Researcher: The target is bacterial lactoylglutathione lyase: MQFNGIHHIGLLVKDSQKSLDFYTKGLGGTQIFSFPMGDSGKTIYLVDLGGNATVELIPRGTGEEEKEAHWAHVAVNTADAKAAYEKALKAGAISQSEPKEGKLGTMTVINPFVRGPDNEVIEFFQIVK

The starting binder is this nanobody, numbered sequentially: QVQLQESGGGLVQPGGSLRLSCIASGRTSGTYNMGWFRQVPGKERTFVSGISSSGDSTYYVNSVKGRFTISRDRAKNTVYLQMNSLKPEDTAVYYCAAELYPNVYDYWGQGTQVTVSS

Folding the sequences together gives this model.
């Protein structure tokens, strides 16, 4: 089992459109993907800044407008997300979301989440073809 | 569209117990993982415990492990936080919320006060 770099870093944002404009129009990034956040009516965006630097813009929940933006998680590429997840659990991580095949917009993935020793959230990101 | 209502807070002596309830309503109320948070005046809300939509997976911050137990009754759309061996530092307003995306919470309830004091 081998990790193949970072797929993206998640960022909790206050105003999704303002942040999308900043990272695209402002910094020259390209919106490469988007998908709905549950049934909230809000959209998660992926912005490629170049050089494999991708930011996932995650809108805050309703009533959280005063919260400062925080880096939420790191997603690490792997060809075997289930094996990575199981290895993380053996190493003392706590399950946040189990491996299962799912859709992120048009992309099919297996992308479990775990929490590390300081409750930091890690996503193991496997793109399925 | 989930609405959440906490209850079960109160005044309790150190070492005592309380059980908090979070009743969920709305079209998709049973589909989300759920979490409990707490907030001391002047501080940010901090995560306490979470439970998967199925109830099969639970997780806790270290300061409450062994003392607090999260559970859910899917038929009643209710999440519980059983708080045992309460300490003064557990004093806070407790909130429940739905996890719309891993580690992203919304649909916060109004909160219920827990006070641990002799």
């Amino acid at each position: 089992m081998q990790f193949n770099g970072i797929h993206h870093i998640g960022l909790l944002v206050k105003d999704s459109q303002k942040s999308l404009d900043f990272y695209t129009k402002g910094l020259g990034g390209t919106q490469i993907f988007s998908f709905p956040m549950g049934d909230s009516g809000k959209t998660i965006y992926l912005v490629d800044l170049g050089g494999n630097a991708t930011v996932e813009l995650i809108p805050r929940g309703t009533g959280e407008e005063e919260k400062e933006a925080h880096w939420a998680h790191v997603a690490v590429n792997t060809a075997d997300a289930k094996a990575a997840y199981e290895k993380a659990l053996k190493a003392g991580a706590i399950s946040q979301s189990e491996p299962k095949e799912g859709k992120l917009g048009t992309m099919t993935v297996i992308n479990p989440f775990v929490r590390g020793p300081d409750n930091e959230v890690i996503e193991f990101f496997q793109i399925v073809k | 569209q989930v609405q959440l209502q906490e209850s079960g807070g109160g005044l309790v002596q150190p070492g005592g117990s309380l059980r908090l309830s979070c009743i969920a309503s709305g079209r998709t109320s049973g589909t989300y993982n759920m979490g409990w948070f707490r907030q001391v005046p002047g501080k940010e809300r901090t995560f306490v415990s979470g439970i998967s939509s199925s109830g099969d997976s639970t997780y806790y911050v270290n300061s409450v492990k062994g003392r607090f137990t999260i559970s859910r009754d899917r038929a009643k759309n209710t999440v519980y936080l059983q708080m045992n061996s309460l300490k003064p530092e557990d004093t806070a307003v407790y909130y429940c919320a739905a996890e719309l995306y891993p580690n992203v919470y919304d649909y916060w309830g109004q909160g219920t006060q827990v006070t641990v004091s002799s």

Modeller: All structures and binding changes here are computed predictions, not laboratory measurements.

Researcher: How does Y32→F, in the binder's CDR1, change affinity for the target?

Modeller: The starting design has no reliable pose, so its contacts are unknown. The substitution is predicted to lower affinity. It removes only a hydroxyl, but the mutant cannot be placed either, leaving that group's role unclear.

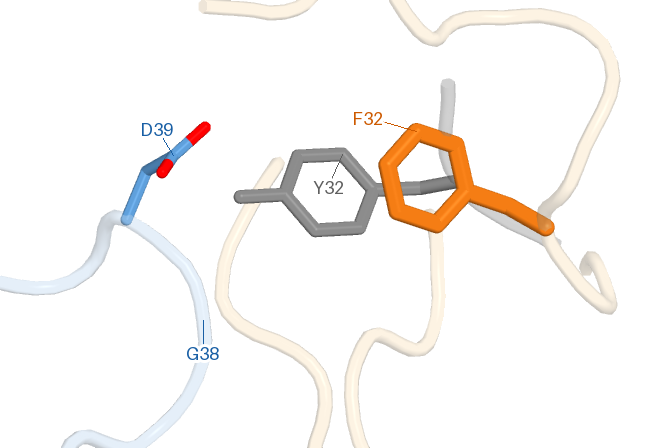
Binder Y32→F is shown with the old side chain gray, the new one orange, and target G38 and D39 blue. The close-ups each come from a single predicted structure, whose polar contacts are dashed; the text goes by what most predictions agree on, which may be fewer bonds.

Researcher: Does Y59→T, in CDR2, cost us anything in binding?

Modeller: No, predicted binding holds about level with a small polar side chain replacing the ring. The pose stays uncertain, and the start remains the running best.

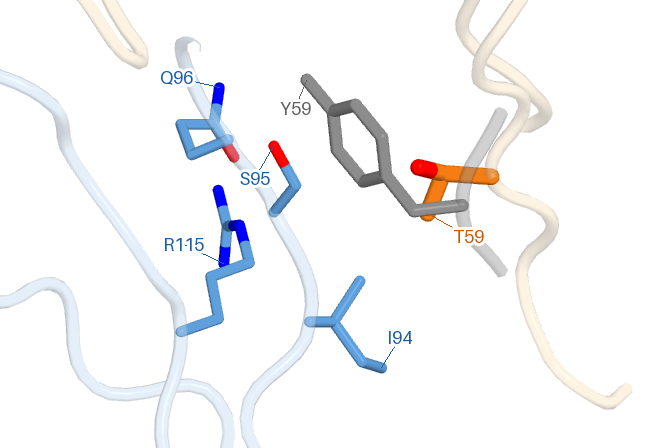
Binder Y59→T is shown with target I94, S95, Q96 and R115.

Researcher: Could Y32→D boost binding?

Modeller: No, it is expected to reduce it. A short acid replaces the CDR1 aromatic, with no trustworthy pose to explain the loss.

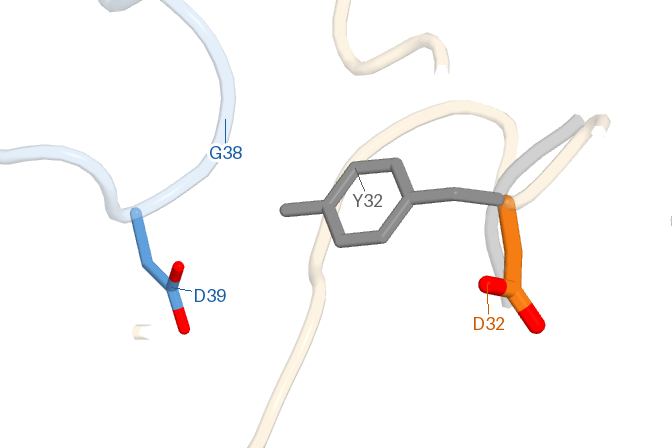
Binder Y32→D is shown with target G38 and D39.

Researcher: True or false: D106→P, in CDR3, would outperform the running best.

Modeller: False, it is predicted to underperform. Proline removes a charge and restricts the backbone. Either might matter, but the placement is unresolved.

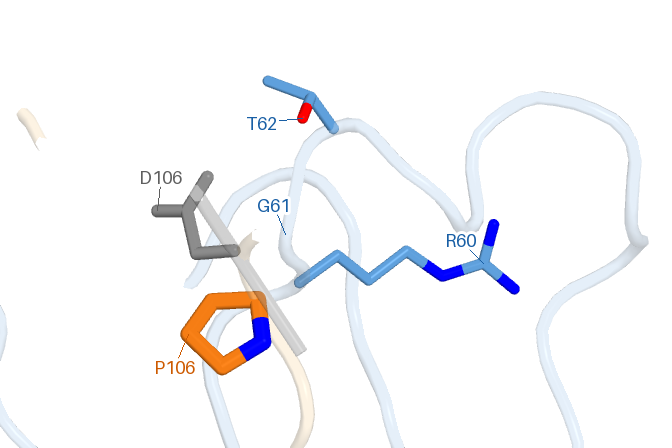
Binder D106→P is shown with target R60, G61 and T62.

Researcher: How does E99→Y, also in CDR3, change affinity?

Modeller: It lowers the computed affinity. An acid gives way to a bulky ring, and neither has dependable contacts to compare.

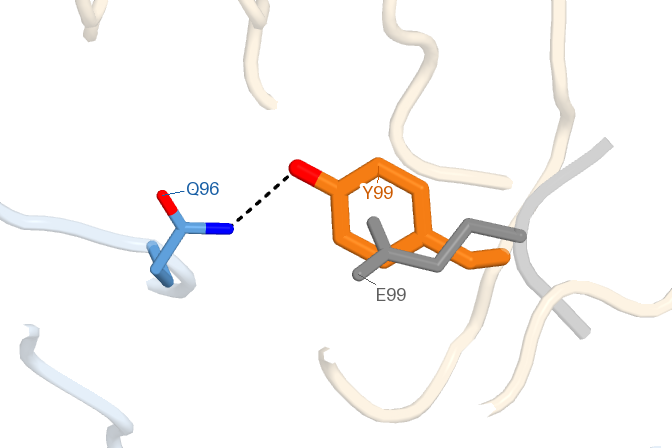
Binder E99→Y is shown with target Q96.

Researcher: Does D106→S cost us anything?

Modeller: Yes, predicted binding falls, again without a settled pose. Since serine and proline both fare worse here, losing the aspartate may matter more than stiffening CDR3.

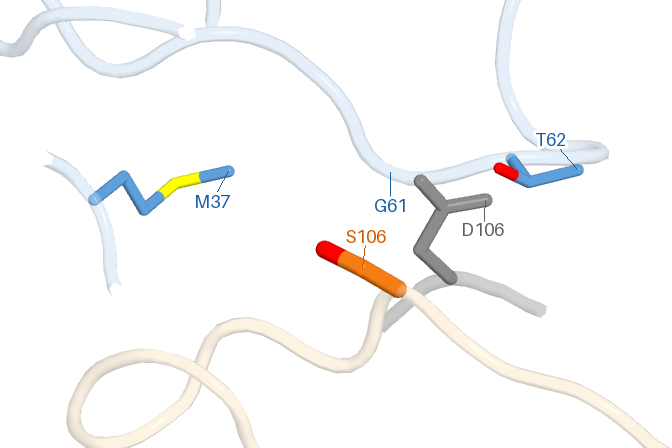
Binder D106→S is shown with target M37, G61 and T62.

Researcher: Could N33→Y, in CDR1, strengthen binding?

Modeller: No, modelled binding weakens. Tyrosine needs more room than asparagine, though the geometry is too uncertain to blame crowding.

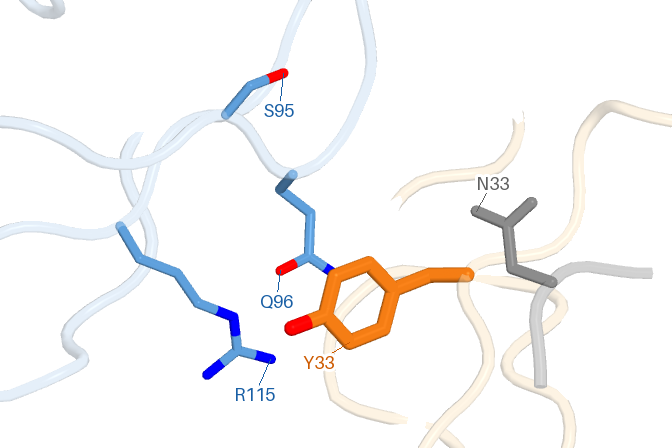
Binder N33→Y is shown with target S95, Q96 and R115.

Researcher: True or false: Y32→G would beat the running best.

Modeller: False, it is expected to bind less well. Its contacts are unknown, but with phenylalanine, aspartate and glycine all falling short, this CDR1 position may need both ring and hydroxyl.

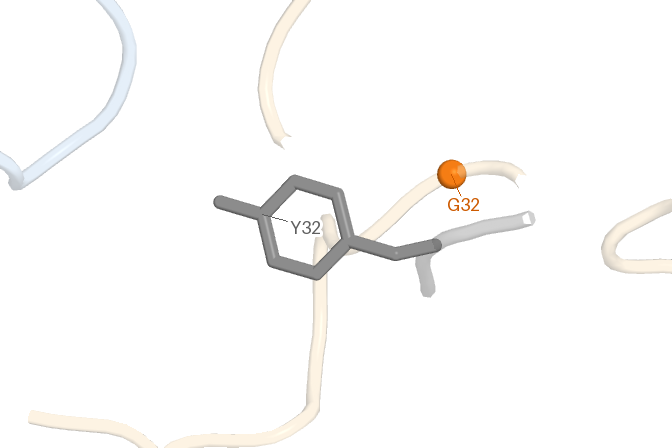
Binder Y32→G is shown with the old binder laid onto the new pose and no target residue close enough to draw.

Researcher: What does Y107→T, at the end of CDR3, do to affinity?

Modeller: It is predicted to lower it. Threonine keeps a hydroxyl but loses reach and aromatic surface, and no firm pose shows which matters. The running best is still the start.

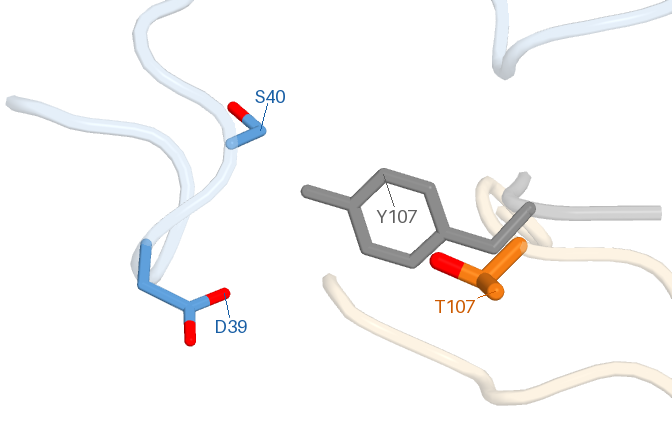
Binder Y107→T is shown with target D39 and S40.

Researcher: Does N103→S, at a CDR3 position whose partners are unknown, cost us binding?

Modeller: No, it gains predicted binding and becomes the running best. The binder now has a credible pose, with its S103 just grazing target strand residues L12, Q96, R115 and V121. Such faint contacts do not explain the gain.

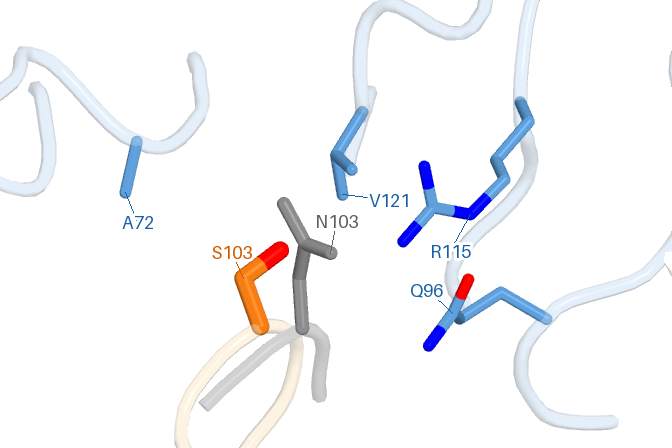
Binder N103→S is shown with target A72, Q96, R115 and V121.

Researcher: Could Y32→H + Y101→W boost binding on that background?

Modeller: Binder Y32 hydrogen-bonds to the side chain and backbone of target loop residue D39. Binder Y101, in CDR3, lies against target F35, M37, I44, E56 and I58, and hydrogen-bonds to that glutamate. With both replaced, predicted binding drops sharply, and the pose becomes unreliable. Histidine may be too short, and tryptophan may fit the largely hydrophobic patch poorly while lacking the hydroxyl, but their effects cannot be separated.

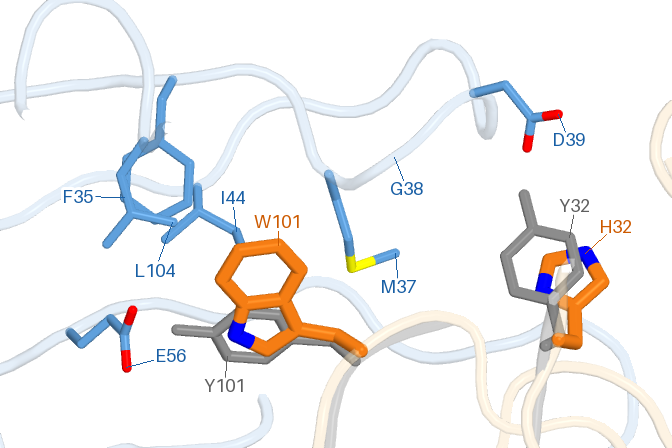
Binder Y32→H + Y101→W is shown with target F35, M37, G38, D39, I44, E56 and L104.

Researcher: True or false: Y32→M alone, replacing that same partner of target D39, would outperform the running best.

Modeller: False, it is predicted to do far worse, with no dependable placement. Methionine cannot reproduce tyrosine's hydrogen bonds. A hydroxyl held out on a rigid ring seems important, which fits every replacement tried here.

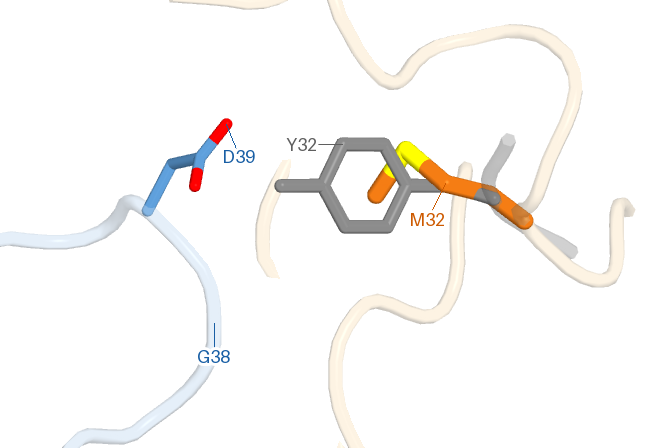
Binder Y32→M is shown with target G38 and D39.

Researcher: In CDR3, binder P102 rests on target F113, while binder S103 has only those faint contacts. How does P102→V + S103→D change affinity?

Modeller: It is expected to raise it, and both substitutions join the running best. Binder V102 meets target H73 as well as F113, while binder D103 hydrogen-bonds to target Q96 and forms a salt bridge with target R115.

Elsewhere, binder S52 and S54 gain hydrogen bonds to target E98, and binder N33 switches from the backbone of target Q96 to S97. Binder Y59 loses its packing against target I94, as does binder L100 against target M37. Charge pairing and broader hydrophobic contact are both plausible reasons, so neither substitution gets sole credit.

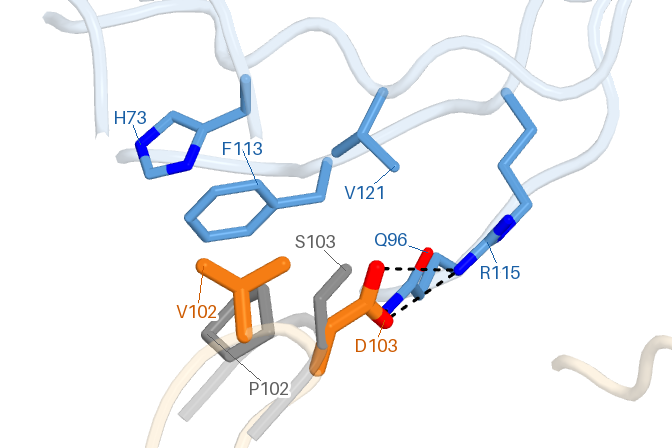
Binder P102→V + S103→D is shown with target H73, Q96, F113, R115 and V121.

Researcher: Binder D56, in CDR2, sits near another acid, target loop residue E98. Does D56→Y cost us anything?

Modeller: No, modelled binding improves, making this the running best. The tyrosine lies against target E98, presumably replacing charge repulsion with useful surface contact.

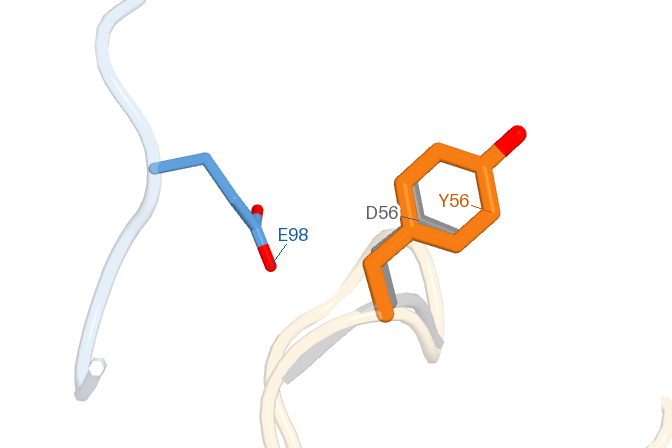
Binder D56→Y is shown with target E98.

Researcher: Binder S52, also in CDR2, hydrogen-bonds to that glutamate. Could S52→W boost binding?

Modeller: No, it is predicted to reduce it greatly, so serine stays. Tryptophan gives up that bond and presses against target S95, Q96 and R115. Binder N33 trades target S97 for the Q96 backbone, and binder Y59 and L100 gain packing against target N119 and M37 respectively. Meanwhile, target D39 loses its hydrogen bond with binder T28 and its backbone bond with binder Y32. The large ring appears to shift the binder, and the added packing does not compensate.

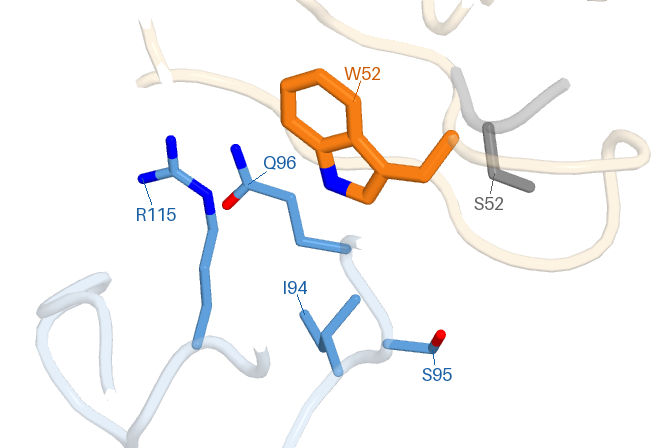
Binder S52→W is shown with target I94, S95, Q96 and R115, the old binder laid onto the new pose.

Researcher: Binder Y105, in CDR3, only brushes target loop residues G61, T62 and E64. True or false: Y105→T would outperform the running best.

Modeller: False, it is predicted to underperform badly and is not kept. The mutant has no convincing pose. Those light contacts do not account for so large a loss; perhaps the ring supports the shape of CDR3.

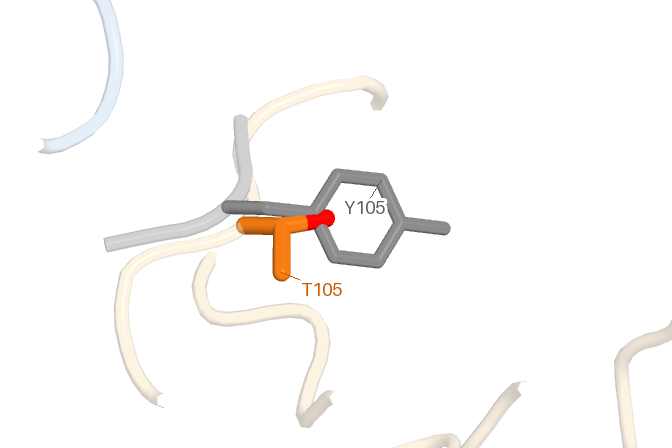
Binder Y105→T is shown with no target residue close enough to draw.

Researcher: Binder T58, in CDR2, makes glancing contact with target strand residues I94 and S95. How does T58→M change affinity?

Modeller: It raises the computed affinity, and the mutant becomes the running best. Methionine only skims the same residues. Binder N33 gains a hydrogen bond to the backbone of target Q96, while binder Y59 loses one to that residue. These changes offer no clear explanation.

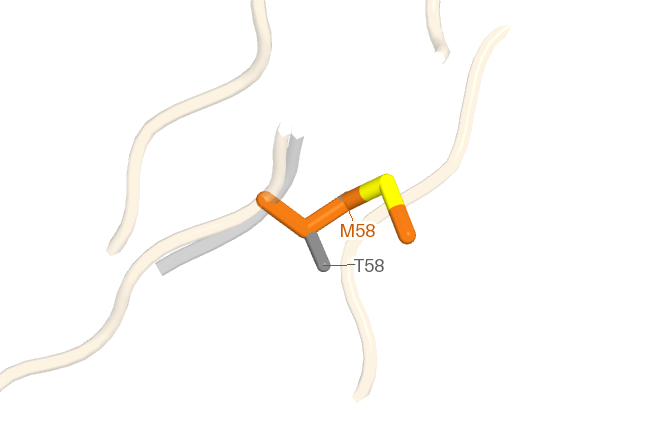
Binder T58→M is shown with no target residue near enough to draw.

Researcher: Which design is best overall?

Modeller: The one carrying D56→Y + T58→M + P102→V + N103→D relative to the start: QVQLQESGGGLVQPGGSLRLSCIASGRTSGTYNMGWFRQVPGKERTFVSGISSSGYSMYYVNSVKGRFTISRDRAKNTVYLQMNSLKPEDTAVYYCAAELYVDVYDYWGQGTQVTVSS

Its predicted binding is far better than the starting design's, with moderate confidence in the modelled interface.

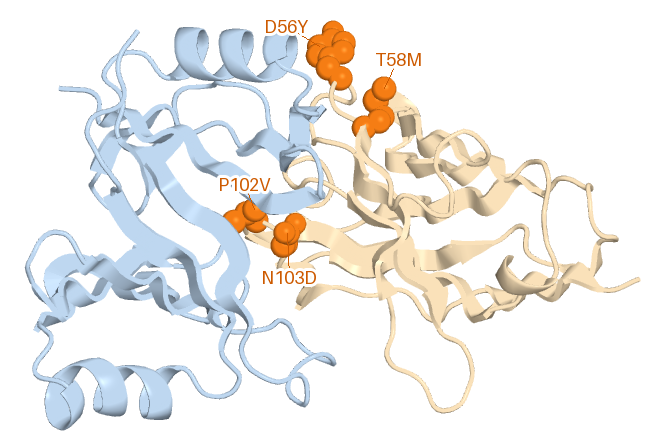
The whole final complex is shown with the target pale blue, the binder pale orange, and side chains that differ from the start as orange spheres.

Researcher: What does this target want from a binder?

Modeller: The predictions favor a CDR3 that combines hydrophobic packing with matched charges. Binder Y101 covers the patch around target F35, M37, I44 and I58 while hydrogen-bonding to target E56, and binder V104 adds packing nearby. Binder V102 and D103, supported only as a pair, offer a compact hydrophobe to target H73 and F113 and an acid to target Q96 and R115. Binder D106 forms a salt bridge with target K42 and hydrogen-bonds to target T62.

Around this core, they favor hydroxyl-bearing side chains facing acidic loop residues: binder T28, Y32 and Y107 at target D39, and binder S52, S54 and S57 at target E98. On the binder, tyrosine is preferred to aspartate at 56 and, for unclear reasons, methionine to threonine at 58.

The predictions argue against an acid beside target E98, against bulky aromatics at binder positions 33, 52 and 99, and against giving up binder Y32, Y105, D106 or Y107, even where, as with Y105, direct contact looks slight.